The target was a transcriptional regulator from Candidatus Beckwithbacteria, or possibly one domain of it.

Target sequence: MIYSQYLKERFKDPRFEKLILEHPERYQVAIAIIKTRFRKGWSQRYLAKKAKTTQAVISRVENMNVDSTVRLIRKIAVALGKRLEISFVFPA

Starting nanobody, numbered sequentially along the chain: QVQLQESGGGLVQAGGSLRLSCAASGSVFDIVLTGWYRQAPGKLRELVAAIFENGNTVYADSVKGRFTISRDNAKNTVYLQMNSLKAEDTAVYYCNALQVTDSVIGNYWGQGTQVTVSS

This is the structural model for those sequences.
């Protein structure tokens, strides 16, 4: 399954749209993981192995179904060859 | 790096229309999401509409049926058509783009454009 088809399947679930609107920061994390994983040719199971977690956990993060801990997001980022950086910004 | 420039804001009477533009420049490939947020004084910034890499769109309930987001890939520009404007739509509108390339994950914001809806 290619990246565009994977996203199309996700958008068939109306809960996915609701989560984007309610938690845009979760989507920013989710889409970064999804697109980077697909570019590496990795399955959710393989990413889970690399991040020392389970496929079910990766699936929940990608579907925005959980408030992930900073520790978990960092483990996933490192597994993907990325560095996690968090900042607080002033409201406009 | 991606730079975003909003335009099209202004003062409009209730019931009127405005079209906002968000022009992207720089390394504009692999933009996975372009969205419009708004922030009224004393309120949190909220996502109003977004268009995804695959062409899907989402809208906040408060603007469904009145606002339309669209994209012109040849111009690297995303538009927000705002019809049937209400006083509650008064806010600074911000363009946001998320980029996910092989080497870069970038989150970019424009400086904002004011929309004021008078009664």
């Amino acid at each position: 399954m290619i990246y565009s088809q994977y996203l199309k399947e996700r958008f068939k679930d109306p809960r996915f749209e609701k989560l984007i609107l309610e938690h845009p920061e979760r989507y920013q994390v989710a889409i970064a993981i999804i697109k980077t994983r697909f570019r590496k040719g990795w399955s959710q199971r393989y990413l889970a192995k690399k991040a020392k977690t389970t496929q079910a956990v990766i699936s929940r993060v990608e579907n925005m179904n959980v408030d992930s801990t900073v520790r978990l997001i960092r483990k996933i980022a490192v597994a993907l060859g990325k560095r996690l950086e968090i900042s607080f910004v002033f409201p406009a | 790096q991606v730079q975003l420039q909003e335009s099209g804001g202004g003062l409009v009477q209730a019931g009127g229309s405005l079209r906002l533009s968000c022009a992207a420049s720089g390394s504009v490939f692999d933009i996975v999401l372009t969205g419009w947020y708004r922030q009224a004084p004393g309120k949190l910034r909220e996502l109003v509409a977004a268009i995804f890499e695959n062409g899907n769109t989402v809208y906040a309930d408060s603007v469904k049926g009145r606002f339309t987001i669209s994209r012109d890939n040849a111009k690297n520009t995303v538009y927000l058509q705002m019809n049937s404007l209400k006083a509650e739509d008064t806010a600074v509108y911000y363009c946001n783009a998320l980029q996910v390339t092989d080497s870069v994950i970038g989150n970019y914001w424009g400086q904002g454009t004011q929309v004021t809806v008078s009664s």

All structures and binding outcomes described here were computed, not measured.

The first candidate carried N56R in the binder's CDR2 loop, where Asn56 rested against target Phe11. It scored far below the starting design, which remained the incumbent. The variant could not be placed on the target with confidence, so there were no new contacts to explain the loss. The long, charged arginine may have been hard to accommodate among the surrounding side chains.

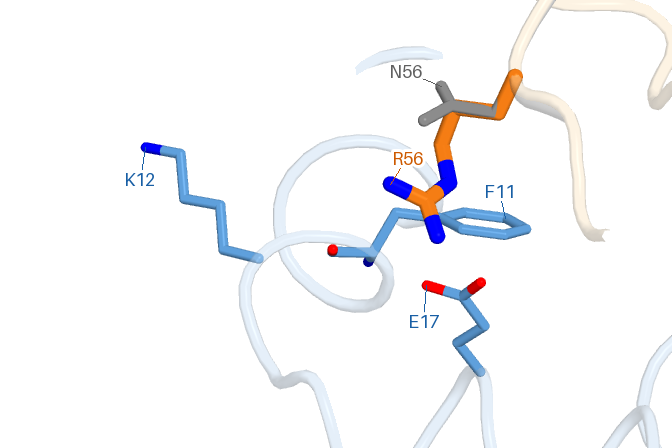
N56R, laid onto the earlier pose near target Phe11, Lys12 and Glu17, with the old side chain in gray, the new one in orange and target residues in blue. Each close-up shows one of several predicted models, with close polar atoms joined by dashes; the text goes by what most predictions agree on, which may be fewer bonds.

The substitution Y59S replaced a CDR2 tyrosine that only grazed target Leu21. Predicted binding was essentially unchanged, and the tyrosine was kept. The serine lay just within reach of target Glu17 and Leu21, and the result suggested that the aromatic ring had contributed little.

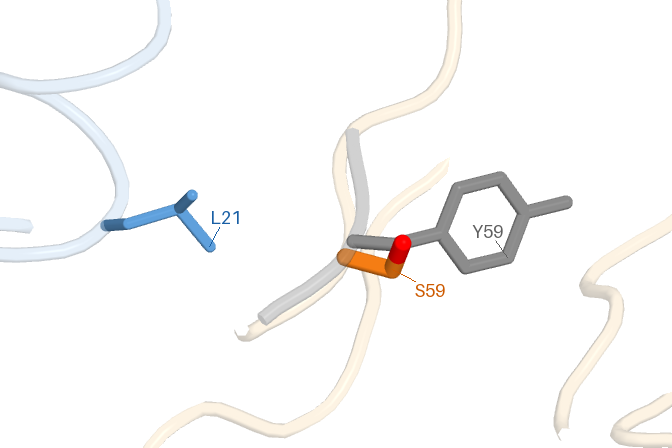
Y59S beside target Leu21.

In CDR3, D102S removed an aspartate that formed a salt bridge with target Arg39 and a backbone hydrogen bond with target Lys82. This candidate scored about level with the incumbent and was not adopted. Serine gave up the salt bridge but preserved the backbone bond, implying that the charge pair added little net benefit.

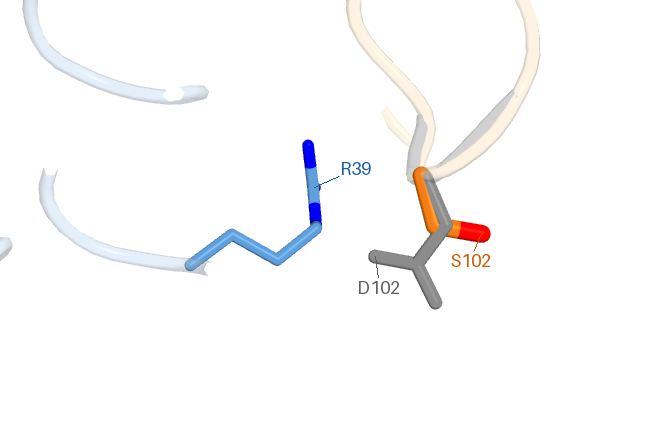
D102S with target Arg39.

D102Q exchanged the same aspartate, the partner of target Arg39 and Lys82, for a longer, neutral amide. Predicted binding again hardly moved, and Asp102 stayed. Like serine, glutamine retained only the backbone bond to Lys82. A salt bridge can be worth little when its charges must give up favorable interactions with water to form it.

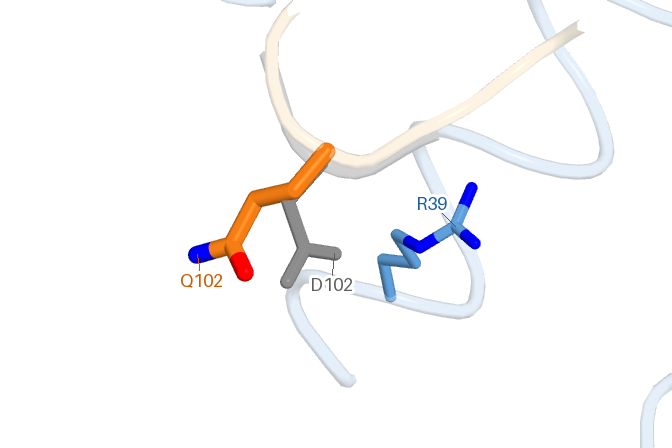
D102Q with target Arg39.

F52Y added a hydroxyl to the CDR2 phenylalanine that nestled against target Phe11, Ile20 and Tyr27. The substitution was predicted to weaken binding greatly and was discarded. No reliable binding pose emerged. One plausible reading was that this largely nonpolar patch offered neither room for a longer side chain nor a well-placed partner for its hydroxyl.

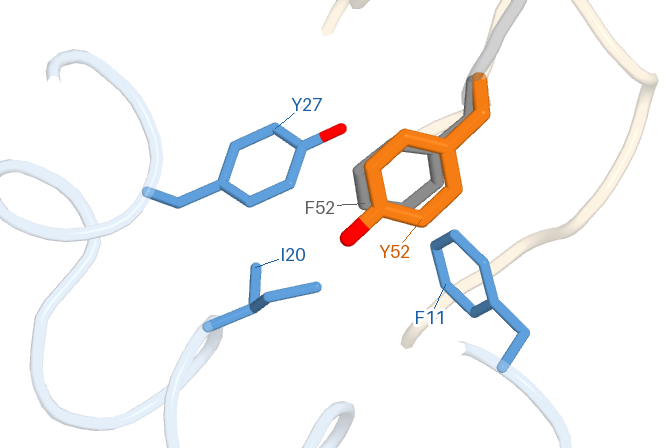
F52Y, laid onto the earlier pose among target Phe11, Ile20 and Tyr27.

The next candidate, S103G, removed the side chain of a CDR3 serine in marginal contact with target Lys82. It scored about the same as the incumbent, which was retained. Gly103 made a backbone hydrogen bond to target Thr36, binder Glu53 and Asn54 met target Leu7 and Phe11 respectively, and binder Asp102 gained a salt bridge with Lys82. Meanwhile, the binder's framework residues Tyr37, Leu47 and Tyr94 lost their respective contacts with target Pro24, Ile20 and Ala92. The gains and losses apparently offset one another.

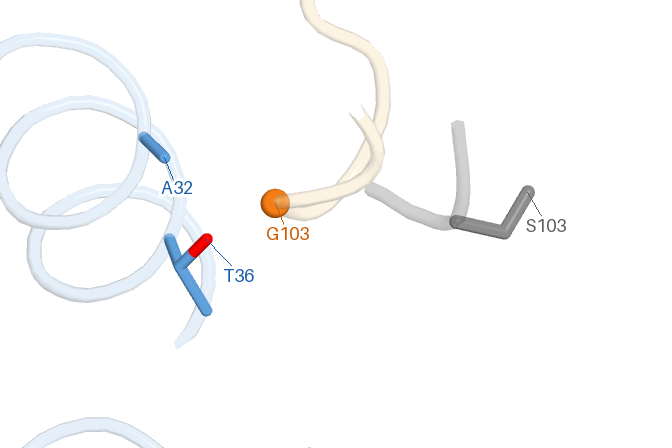
S103G near target Ala32 and Thr36, with the old binder laid onto the new pose.

In CDR1, D30F put an aromatic ring in place of an aspartate that formed salt bridges with target Lys35 and Arg39. Predicted binding was sharply reduced, so Asp30 was kept. The binder adopted a different pose, in which Phe30 found no consistent partner. The carboxylate had probably helped orient the binder against this positively charged stretch of helix, a role a hydrocarbon ring would fill poorly.

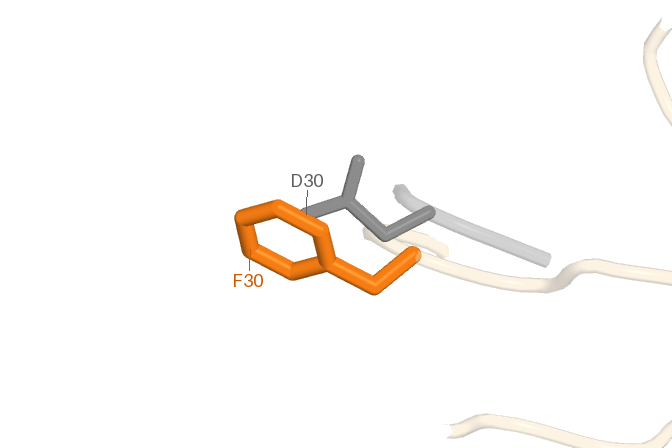
D30F, with the old binder laid onto the new pose and no target residue near enough to draw.

F52L gave CDR2 a smaller, branched side chain where phenylalanine had contacted target Phe11, Ile20 and Tyr27. This candidate scored above the starting design and became the incumbent. Leu52 held on to Phe11 and Tyr27 but not Ile20, while binder Asp30 added a packing contact with target Lys35. Leucine may have suited the patch because it remained nonpolar while demanding less space than a rigid ring.

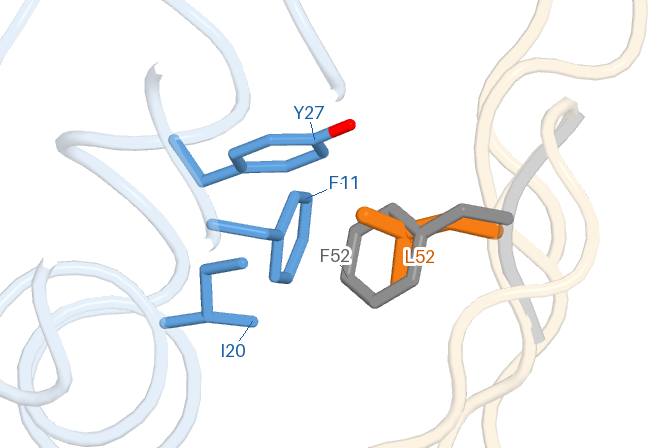
F52L among target Phe11, Ile20 and Tyr27.

With Leu52 in place, N56R was tried again on the asparagine that lay against target Phe11. This time predicted binding was about unchanged, and the substitution was not carried forward. Arg56 maintained the Phe11 contact, although binder Asp30 lost its packing against target Lys35. The two arginine candidates differed only at position 52, which suggested that the smaller leucine, sharing Phe11 as a partner, left more latitude at position 56.

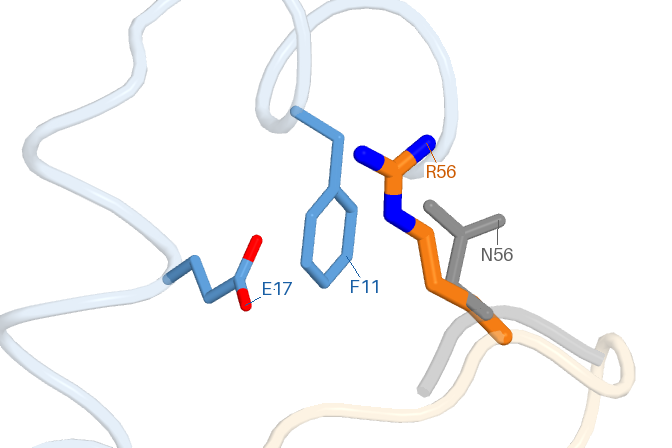
N56R near target Phe11 and Glu17.

D102Q was also repeated in the Leu52 background, where the aspartate still engaged target Arg39 and Lys82. The candidate scored on a par with the incumbent and did not replace it. Once more the salt bridge disappeared and the backbone bond to Lys82 survived, consistent with an interaction that needed no particular side chain.

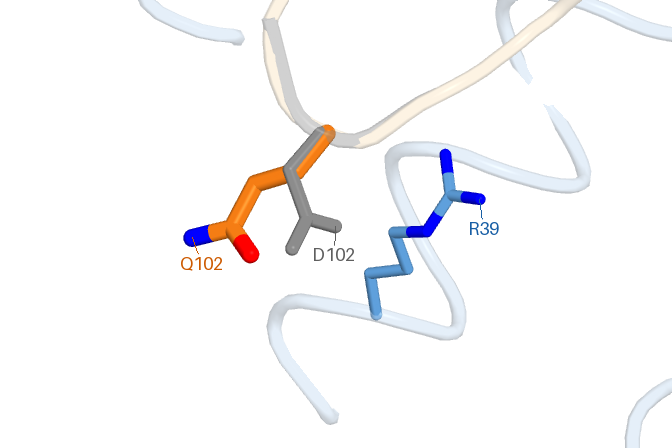
D102Q beside target Arg39.

I105L moved the branch point of a CDR3 side chain that sat against target Ala32. Predicted binding was improved, and the candidate, bearing F52L+I105L, became the incumbent. Leu105 reached target Gln28 as well as Ala32. Elsewhere, binder Val32 shifted from target Lys35 to Tyr27, binder Leu47 met target Pro24, and binder Leu52 regained target Ile20. Binder Asp30 gave up its packing against Lys35 and its salt bridge with target Arg39. Since leucine and isoleucine are isomers, the gain probably came from shape, which seemed to let the binder settle more snugly onto the helical surface.

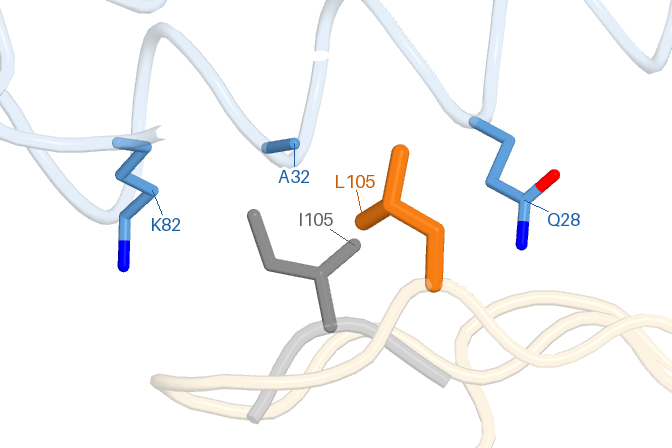
I105L with target Gln28, Ala32 and Lys82.

Q99R introduced a positive charge at a CDR3 glutamine that made a backbone hydrogen bond to target Gln28. It scored far below the incumbent and was dropped. Arg99 had no persistent contact with the target. Binder Leu47 and Leu98 both lost target Pro24, and binder Val32 slipped from target Tyr27 back to Lys35. Arginine may have disturbed the loop and unseated the binder, at a cost that new contacts, including a hydrogen bond from binder Glu53 to target Tyr3, did not repay.

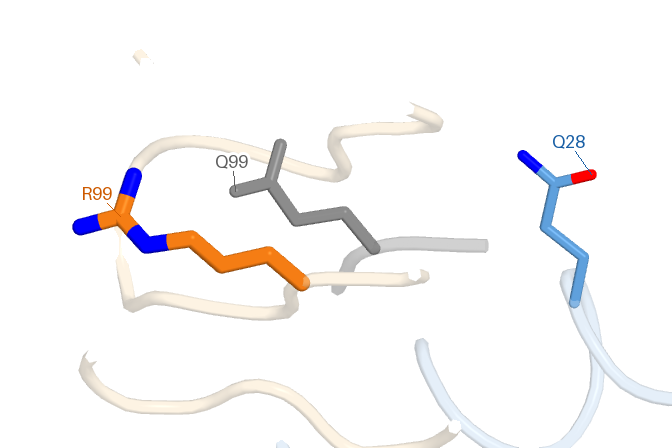
Q99R beside target Gln28.

T57S trimmed a methyl group from a CDR2 threonine that lightly brushed target Glu17. No appreciable change in binding was predicted, and Thr57 stayed. Serine made no lasting contact with the target, so the original touch had probably mattered little.

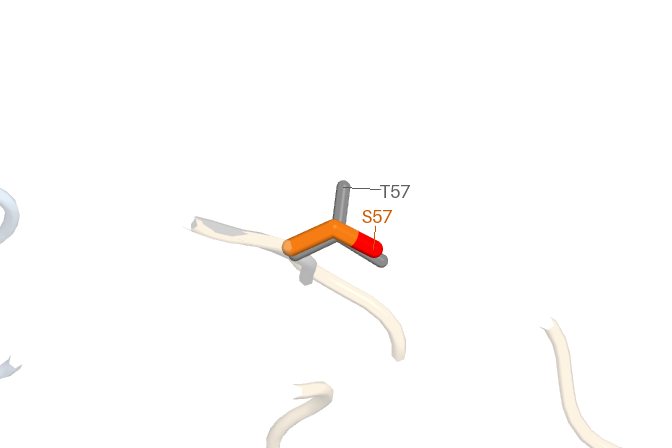
T57S, with no target residue close enough to be shown.

L98E placed a carboxylate in CDR3 where leucine had lain against target Pro24 and Gln28. Predicted binding was greatly reduced, and the incumbent stood. The variant had no dependable pose from which to read contacts. Burying a charge against proline and a neutral amide, neither of which could balance it, would probably have been costly.

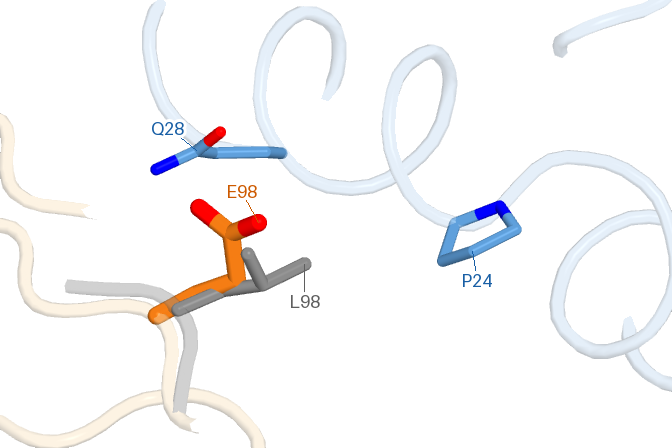
L98E, laid onto the earlier pose beside target Pro24 and Gln28.

G106S added a small side chain to a CDR3 glycine that formed a backbone hydrogen bond with target Gln28. This substitution was predicted to weaken binding severely and was rejected. Ser106 made no stable target contact. As with Q99R, binder Leu47 and Leu98 left target Pro24, and binder Val32 traded target Tyr27 for Lys35. Glycine may have permitted a close approach or a backbone conformation that serine could not reproduce.

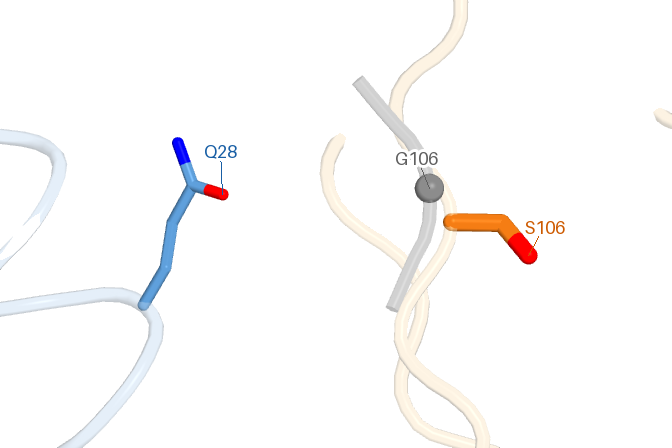
G106S beside target Gln28.

Y59L substituted an aliphatic side chain for the CDR2 tyrosine at the fringe of target Leu21. The candidate scored roughly level with the incumbent and was set aside. Leu59 made the same faint contact, while binder Asp102 ceased to pack against target Arg39, apparently at little cost.

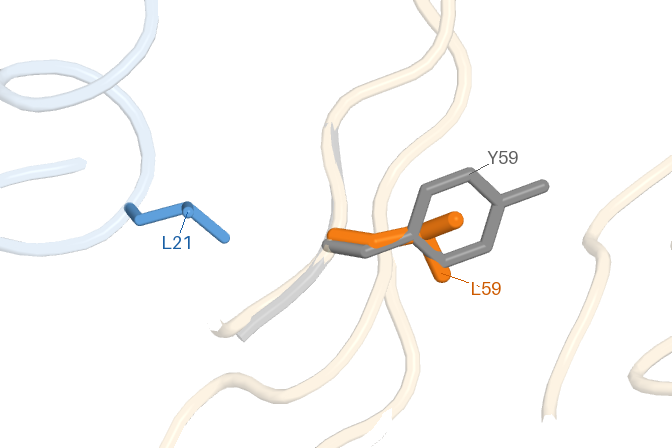
Y59L near target Leu21.

L52F restored the original phenylalanine, now alongside Leu105, at the site where leucine touched target Phe11, Ile20 and Tyr27. Predicted binding was much reduced, so Leu52 was retained. The ring kept Phe11 and Ile20 but met target Glu17 and Leu21 instead of Tyr27. Binder Leu47 lost target Pro24, while binder Glu53 gained a hydrogen bond to target Tyr3. Phenylalanine had also trailed leucine when it did touch Tyr27, so its bulk and shape were a likelier cause than that lost contact alone.

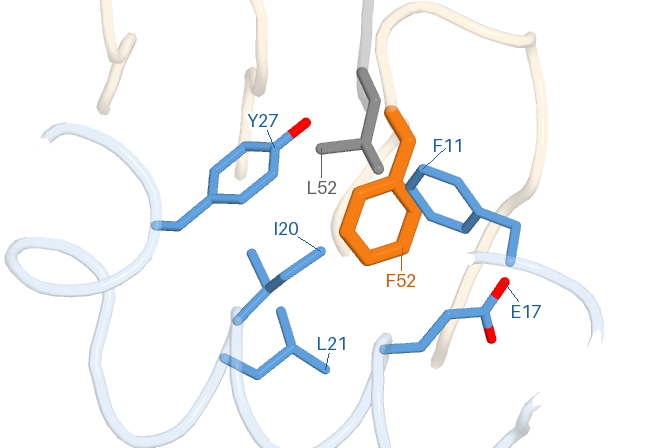
L52F among target Phe11, Glu17, Ile20, Leu21 and Tyr27.

N107K put a long, positively charged side chain at a CDR3 asparagine that scarcely reached target Gln28. It scored far below the incumbent and was not kept. Lys107 was just as marginal, so its own contacts did not explain the result. Binder Val32, Leu47 and Leu52, however, lost target Tyr27, Pro24 and Ile20 respectively, even as binder Asp30 recovered its salt bridge with target Arg39. This reversed the shifts that had accompanied I105L, suggesting an indirect effect on how the binder sat.

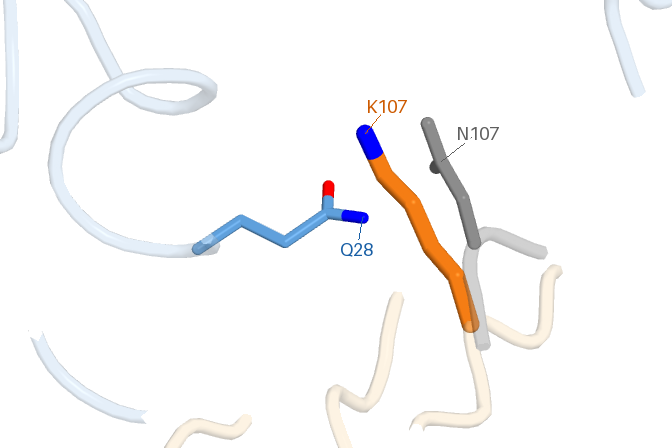
N107K near target Gln28.

Y59W enlarged the aromatic side chain of the CDR2 tyrosine that skimmed target Leu21. Predicted binding was effectively unchanged, and the incumbent was kept. Tryptophan engaged Leu21 no more closely, and binder Leu47 lost target Pro24 without evident penalty. With serine, leucine and tryptophan all tolerated, position 59 appeared to lie outside the working core of the interface.

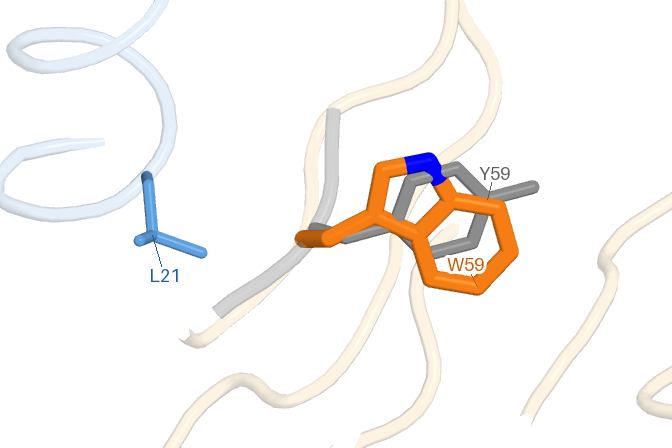
Y59W near target Leu21.

The best design overall carried F52L+I105L. It scored far above the starting nanobody, and its interface was predicted with confidence.

Final sequence: QVQLQESGGGLVQAGGSLRLSCAASGSVFDIVLTGWYRQAPGKLRELVAAILENGNTVYADSVKGRFTISRDNAKNTVYLQMNSLKAEDTAVYYCNALQVTDSVLGNYWGQGTQVTVSS

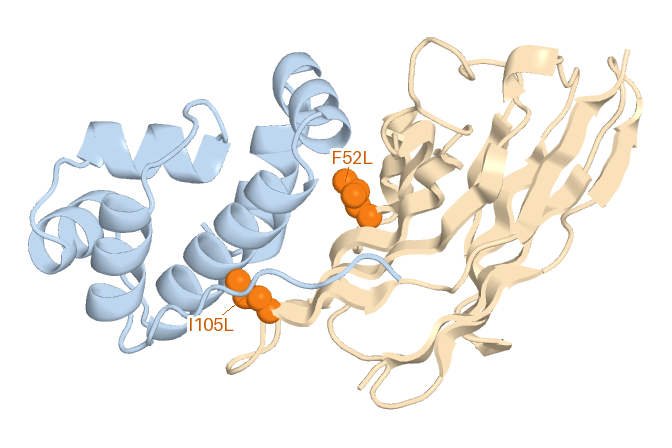
The whole final complex, with the target in pale blue, the binder in pale orange and the side chains of F52L+I105L as orange spheres.

For this target, the predictions favored closely fitting aliphatic side chains against a mostly helical surface. At binder position 52, facing target Phe11, Ile20 and Tyr27, leucine was preferred to phenylalanine, and tyrosine fared much worse than phenylalanine. At position 105, leucine spanned target Gln28 and Ala32 and was preferred to isoleucine. Position 98, against target Pro24 and Gln28, favored its nonpolar leucine over a charged glutamate. Binder Val32, Leu33, Leu47, Val58, Ala60 and Val100 completed the nonpolar face, although none was varied.

Among the polar features, the predictions favored keeping binder Asp30 opposite target Lys35, along with Gln99 and Gly106, which made backbone hydrogen bonds to target Gln28. They disfavored an aromatic ring at position 30, serine at 106, and long, positively charged side chains at 99 or 107, even though 107 hardly met the target. Arginine at 56 was tolerated with Leu52 but not with Phe52. Binder positions 57, 59, 102 and 103 accepted the substitutions tried without benefit, and salt bridges to target Arg39 seemed individually dispensable. Above all, the predictions favored refining the shape of nonpolar contacts while preserving the CDR3 backbone's hold on target Gln28.